Designing a minibinder against an N-acetyltransferase domain

The site on this N-acetyltransferase domain-containing protein poses a problem of mixed chemistry. Its loops and helices present nonpolar groups, including phenylalanine, proline and methionine, among charged side chains and polar backbone. A binder has to cover the former while leaving the latter with water or a suitable partner.

The target sequence is: MEIDRHIPFDLVRPTTRLHAAWLDARREWGPGFHEDGFGLQPTDDVESPAGFAALVERLSDDPEPTDAASSPGIRCRYRWIVEDDRVLGGIMLRYGVGEMLDRSGNIGYGIRPSARGRGVATWALGEMVDEARAIGLERVLVVCERDNLASARTIEASGGVLEPGAEETGGVRRYWIDTTR

The starting minibinder, 94 residues long, is: GRSRAELRRALQRHLAQLNDLFMENDGVVKKSALQEVLARQRREAREDGDDEEELEVIESMQERVAEFEDVVGYFDRAVQKMLYAVQDRIDELR

Co-folded model of the target and the binder:
């Protein structure tokens, strides 16, 4: 089916244009803490137009670094995963220098429940790995909970290689993805 | 005691201070630094109205932090669950 072979997803920068669609996506996870890839802080006001505009501004890209791997501090890029006018999830890239990168990894993401099982996460992760390469990162670390088999499969499908010894040091899996391949 | 609005604002300040501690330290802090902030928040809350619900929230955070590792990251699940539990209490006061 020729039309169905097109990738229907896109990564977009956070935008106030998608406020209603974004809230619709967030409602699907329900209340409480969720790993959604949006870069939320608990203090964010996501409901009001002014609060959402402030969130979008905070999520805006920093100026392009000349050397992302040695940028002082931790920097983040945020993208929303979109199909037509629906927000399917979020993905973020953390880069620079800081202990948080070693602890939490370079990439975090989440897909709304109704959009899972469609290859969205694998596609989005591949796109973000390409962005990481474009700013000069030769590899990225992706961390998931040890019991999160769906994420583990996604990361492995994207070329992640499991770091040895994770089971004895904590409840997470640590994967390295080579951005040059 | 505090009015609902005063209580909501006090809890928002407490949450913001904890969030800022992580941001000021590139997302990684010592457990002891969290404990120091919470102890100060508890002392201030006792001096500034002695509101039982405000103190209960702070003490609940102290109980969670007691179970943390010596060094914790902002994106650690336990840290995020604590911060969002406070936000949930704030939302209940609307």
């Amino acid at each position: 089916m020729e039309i169905d072979r097109h990738i229907p997803f896109d990564l977009v920068r956070p935008t106030t244009r998608l406020h209603a669609a974004w809230l619709d996506a967030r409602r699907e996870w329900g209340p409480g803490f969720h790993e959604d890839g949006f870069g939320l802080q608990p203090t964010d006001d996501v409901e009001s137009p002014a609060g959402f505009a402030a969130l979008v501004e905070r999520l805006s890209d920093d100026p392009e670094p000349t050397d992302a791997a040695s940028s002082p501090g931790i920097r983040c890029r945020y993208r929303w995963i979109v199909e037509d006018d629906r927000v399917l999830g979020g993905i973020m890239l953390r880069y620079g220098v800081g202990e948080m990168l070693d602890r939490s990894g370079n990439i975090g993401y989440g897909i709304r429940p109704s959009a899972r099982g469609r290859g969205v996460a694998t596609w989005a992760l591949g796109e973000m790995v390409d962005e990481a390469r474009a700013i000069g990162l030769e590899r990225v670390l992706v961390v998931c909970e040890r019991d999160n088999l769906a994420s583990a499969r996604t990361i492995e499908a994207s070329g992640g290689v499991l770091e040895p010894g994770a089971e004895e040091t904590g409840g997470v899996r640590r994967y390295w993805i080579d951005t040059t391949r | 005691g505090r009015s609902r609005a005063e209580l909501r604002r006090a809890l928002q300040r407490h949450l913001a201070q904890l969030n800022d501690l992580f941001m000021e330290n590139d997302g990684v802090v010592k457990k002891s630094a969290l404990q120091e902030v919470l102890a100060r928040q508890r002392r201030e809350a006792r001096e500034d109205g002695d509101d039982e619900e405000e103190l209960e929230v702070i003490e609940s955070m102290q109980e969670r932090v007691a179970e943390f590792e010596d060094v914790v990251g902002y994106f650690d699940r336990a840290v995020q669950k604590m911060l969002y539990a406070v936000q949930d209490r704030i939302d209940e006061l609307r």

All structures and binding changes described here are computed predictions, not measurements.

At the start, Leu15 on the binder's first helix rests against target Pro42 and Thr43, while binder Asn19 hydrogen-bonds to target Gln41. The binder's fourth helix covers target Phe33 and Pro42. In a second patch, binder Val28 and Phe75 meet target Met100, and binder Glu69 and Asp76 form salt bridges with target Arg103. Each variant is made from the current lead, initially this design, and compared with it.

The predicted effect of Asp26Arg/Val28Ser on binding is strongly negative. In the lead, loop residue Asp26 only grazes the target, whereas Val28, on the first strand, packs against target Glu99 and Met100. The variant cannot be placed reliably on the target. Losing nonpolar packing is a plausible cause, but its effect cannot be separated from the charge reversal.

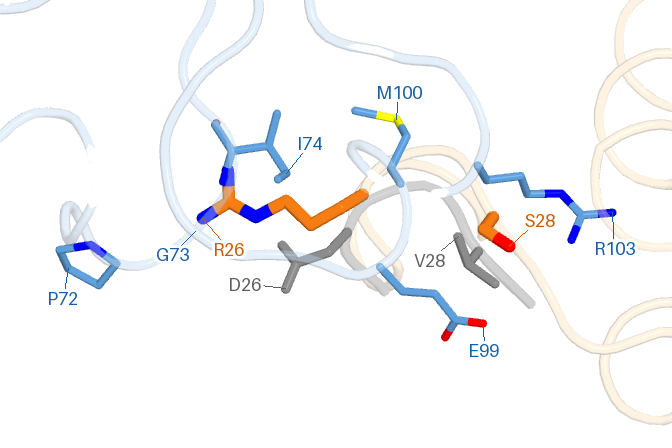
Asp26Arg/Val28Ser is overlaid on the earlier pose, with old side chains in gray, new ones in orange, and target residues including Glu99 and Met100 in blue. Here and below, any dashes link polar atoms that lie close in one sampled model; the description keeps to bonds found in a majority of the models.

With Leu15Val, predicted affinity for the target decreases. The shorter side chain on the first helix still reaches target Pro42 but loses Thr43. Leucine's extra reach seems useful here, and valine is also generally less comfortable in a helix.

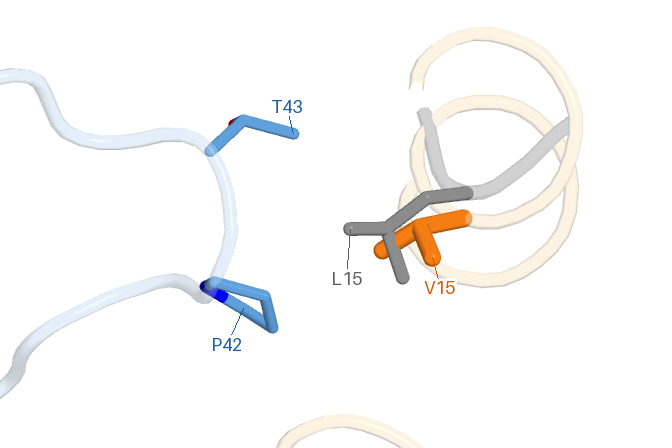
Leu15Val is shown beside target Pro42 and Thr43.

For Arg77Leu/Tyr84Arg, the computed call is much worse binding. On the lead's fourth helix, Arg77 forms a salt bridge with target Glu35 and touches Glu145, while Tyr84 lies against target Phe33 and Pro42. No dependable pose emerges for the variant. One mutation removes a charge pair and the other puts a charge against nonpolar rings, so either could be responsible.

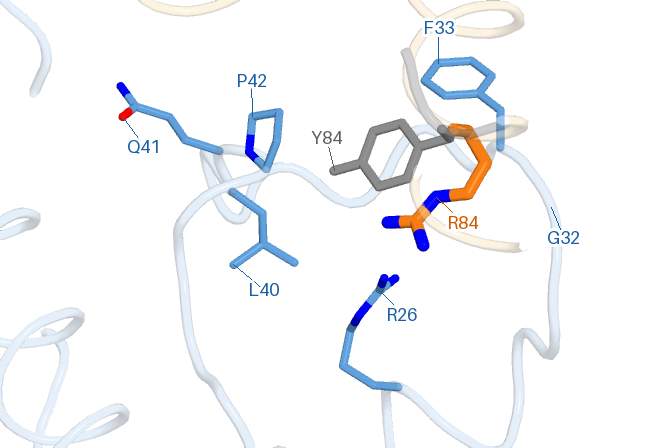
Tyr84Arg is shown with target residues including Arg26, Phe33 and Pro42.

Our model suggests that Leu15Trp severely hinders recognition of the target. Leucine fits against target Pro42 and Thr43, but with tryptophan the binder's placement becomes uncertain. Taken with the valine result, this suggests a space of limited size, which valine underfills and an indole ring overfills.

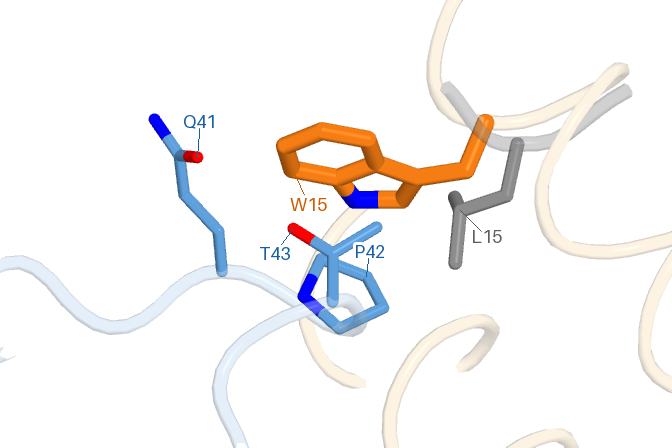
Leu15Trp is shown near target Gln41, Pro42 and Thr43.

The Val72Gly/Tyr84Phe variant shows better predicted binding and becomes the current lead. Phe84 keeps tyrosine's contacts with target Phe33 and Pro42 and adds Gly32, Leu40 and Gln41, so removing the hydroxyl may let the ring settle closer to these loops. On the second strand, Val72 only brushes target Arg103, and glycine makes no lasting contact. Binder Glu69 also loses its salt bridge to that arginine. The contacts point toward position 84, but neither mutation is tested alone, and both are carried forward.

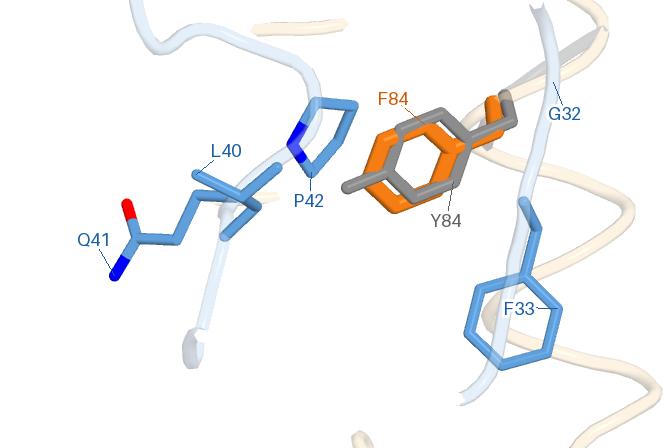
Tyr84Phe is shown among target Gly32, Phe33, Leu40, Gln41 and Pro42.

For this binder, Gln80Trp is predicted to hinder binding greatly. Gln80, on the fourth helix, lies against target Phe33. Tryptophan keeps that contact and reaches target Leu40, while binder Phe84, one turn away, loses target Gly32. The two rings may be competing for the same surface.

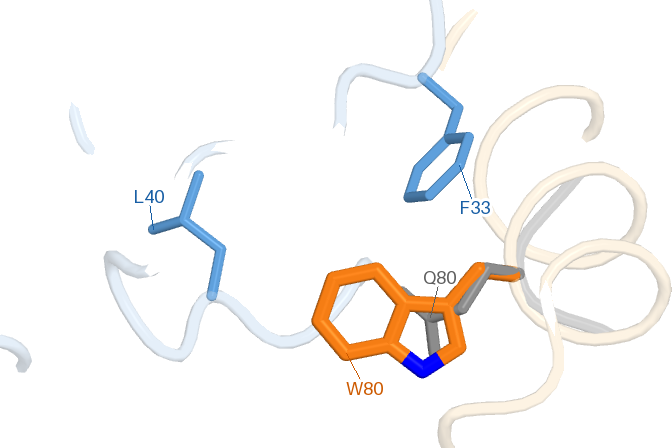
Gln80Trp is shown beside target Phe33 and Leu40.

The effect of Gln87Tyr on modelled binding is strongly negative. Gln87, farther along the fourth helix, rests on target Pro42, and the variant has no trustworthy pose. Aromatic rings often pack well on proline, but this position may need a slimmer, more flexible side chain.

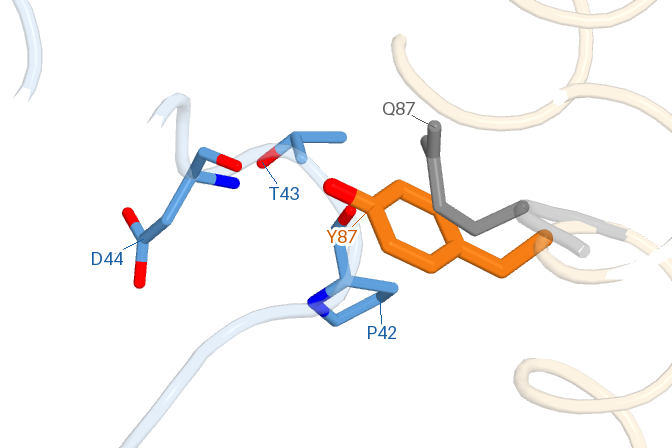
Gln87Tyr is overlaid on the earlier pose near target Pro42, Thr43 and Asp44.

With Asp76Phe, affinity is expected to decrease. This binder loop residue gives up its salt bridge with target Arg103 and leans on target Met100 instead. The new nonpolar contact apparently does not repay the lost charge pair, perhaps because binder Glu69 no longer partners that arginine either.

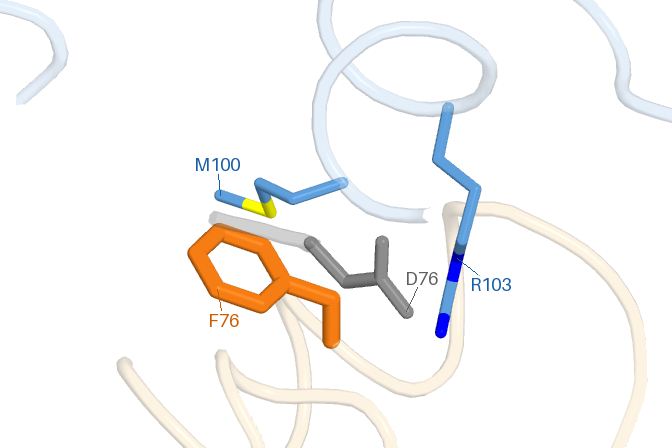
Asp76Phe is shown with target Met100 and Arg103.

For Met23His, the prediction is much worse binding. Methionine, on the first helix, only skims target Gln41, whereas histidine packs against it. The contacts do not explain the loss, although methionine might be supporting the binder's own fold.

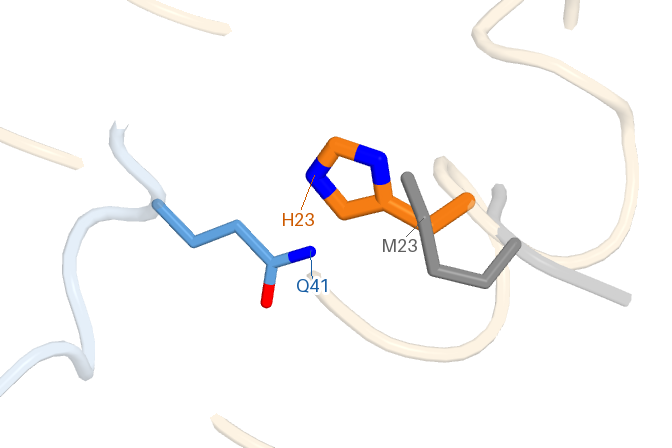
Met23His is shown beside target Gln41.

Our model suggests that Gln80Thr greatly weakens recognition of the target. Threonine touches target Phe33, as glutamine does. Elsewhere, binder Asn19 gains a contact with target Thr43, and binder Arg77 loses its salt bridge with target Glu35. A short, beta-branched residue may alter how the fourth helix sits, even though the local contact survives.

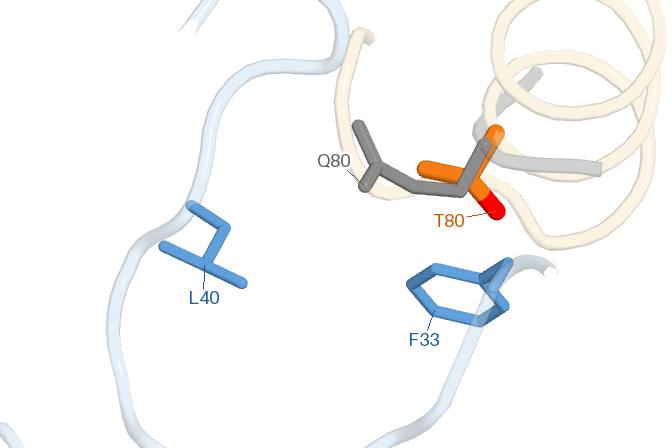
Gln80Thr is shown with target Phe33 and Leu40.

The Asn19Tyr variant shows far poorer computed binding. Tyrosine still hydrogen-bonds to target Gln41 and now packs against it too, but binder Phe84 loses its own contact with that residue. A bulky ring on the first helix may therefore disturb the fit of the fourth.

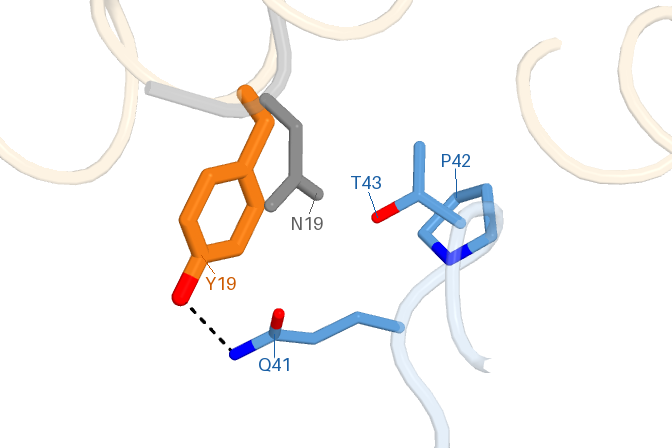
Asn19Tyr is shown near target Gln41, Pro42 and Thr43.

For this binder, Met23Tyr/Phe75Thr sharply hinders predicted binding. Tyr23 presses on target Gln41, which methionine hardly reaches. In the binder's loop, Phe75 lies against target Arg94 and Met100, whereas threonine holds no stable contact. Neighbouring Asp76 loses its salt bridge to target Arg103, although binder Asn19 gains a hydrogen bond to target Thr43. It is tempting to blame the missing ring, but histidine at position 23 is damaging alone, so either mutation may contribute.

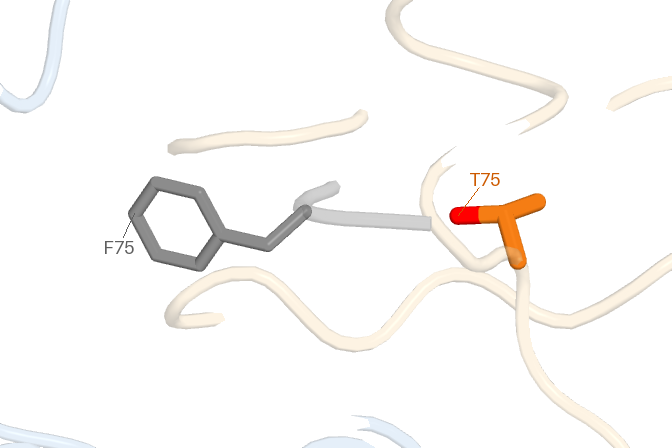
Phe75Thr is shown with the old binder overlaid on the new pose and no target residue close enough to draw.

The predicted effect of Gln87Arg on binding is positive, and this variant becomes the current lead. Like glutamine, arginine packs against target Pro42, though it brings its charge close to target Arg26. Binder Phe75 gains target Met92, while binder Arg77 loses its salt bridge to target Glu35 and binder Phe84 loses target Gly32. These mixed changes do not clearly explain the gain. Arginine's flexible chain may follow the proline surface in a way that tyrosine's ring cannot.

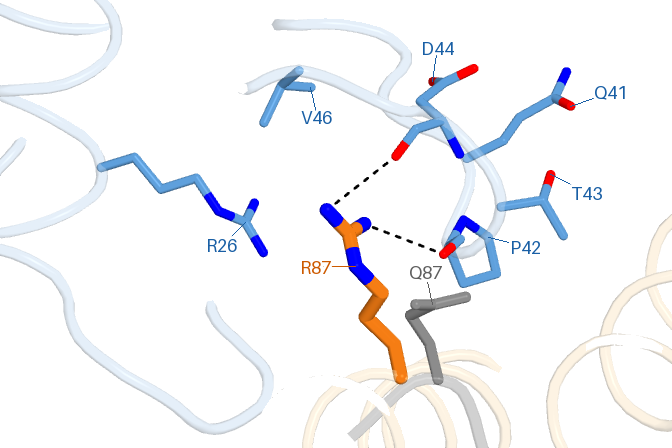
Gln87Arg is shown with target residues including Arg26, Pro42 and Asp44.

With Asn19Ile, affinity is expected to fall steeply. In the current lead, Asn19 hydrogen-bonds to target Gln41 and touches Pro42, whereas the variant yields no reliable arrangement. Isoleucine's side chain cannot make that bond. Since tyrosine keeps the bond and also fares badly, both small size and polarity seem to matter.

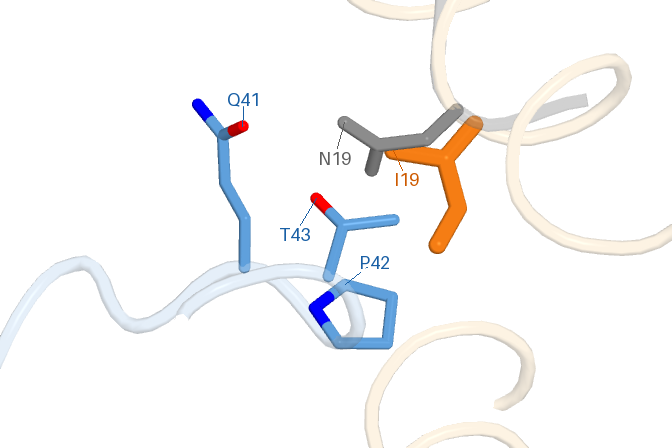
Asn19Ile is overlaid on the earlier pose beside target Gln41, Pro42 and Thr43.

For Phe84Trp, the computed call is better binding, and the variant takes over as the current lead. Before the mutation, Phe84 touches only target Phe33, Leu40 and Pro42. Tryptophan keeps these and recovers Gly32 and Gln41. Its broader ring probably spans the two target loop segments more fully, in a place that has room for it.

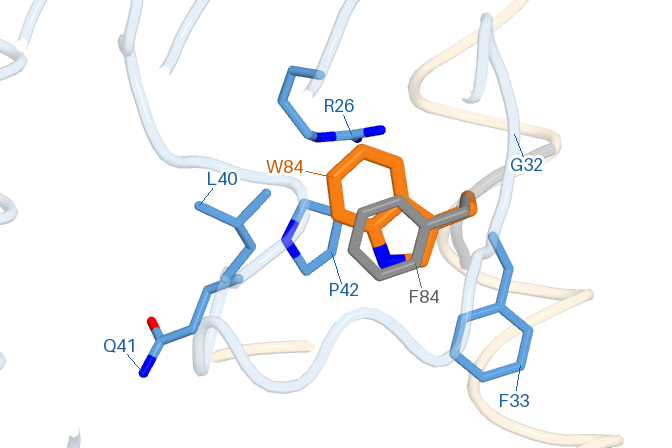
Phe84Trp is shown among target residues including Gly32, Phe33, Leu40, Gln41 and Pro42.

Our model suggests that Val28Asn/Gln80Asn strongly hinders recognition of the target. Valine's packing against target Glu99 and Met100 gives way to glancing contacts with Glu99 and Arg103. Binder Asn80 still touches target Phe33, and binder Arg77 gains a salt bridge with target Glu145. Lost nonpolar packing at position 28 would fit the earlier serine variant too, but neither variant isolates that position.

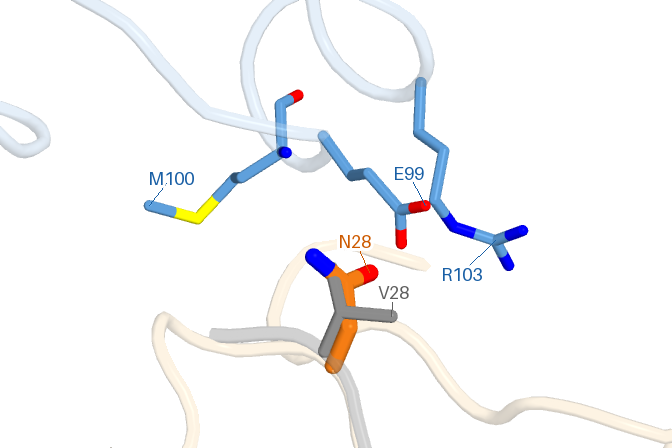
Val28Asn is shown with target Glu99, Met100 and Arg103.

The best design overall carries Val72Gly/Tyr84Trp/Gln87Arg, and its sequence is: GRSRAELRRALQRHLAQLNDLFMENDGVVKKSALQEVLARQRREAREDGDDEEELEVIESMQERVAEFEDVGGYFDRAVQKMLWAVRDRIDELR

It is predicted to bind far better than the starting design, and its interface is modelled with confidence. In this complex, binder Arg87 hydrogen-bonds to the backbone of target Pro42 and Asp44, which may help explain why arginine suits that position. Binder Asp88 also hydrogen-bonds to the backbone of target Gly32.

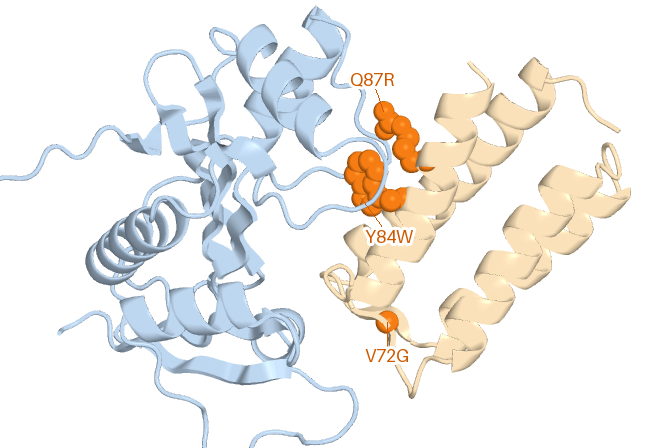
The final complex is shown with the target in pale blue, the binder in pale orange, and side chains that differ from the start as orange spheres.

The predictions favor a binder that covers the target's Phe33 and Pro42 loops with a broad aromatic ring at position 84, tryptophan being the best tried, and a long, flexible hydrogen-bond donor, arginine, at 87. Around these, they favor keeping a medium nonpolar leucine at 15, a small polar asparagine at 19, methionine at 23 and glutamine at 80. Binder Leu83 also rests on target Pro42 but is untested. At the target's Met100 and Arg103 patch, they favor an acidic side chain at binder position 76 and, on the weaker evidence of paired mutations, nonpolar valine at 28 and phenylalanine at 75. They disfavor aromatic replacements at 15, 19, 23, 76, 80 and 87, and beta-branched ones at 15, 19 and 80, even where the replacement adds a contact.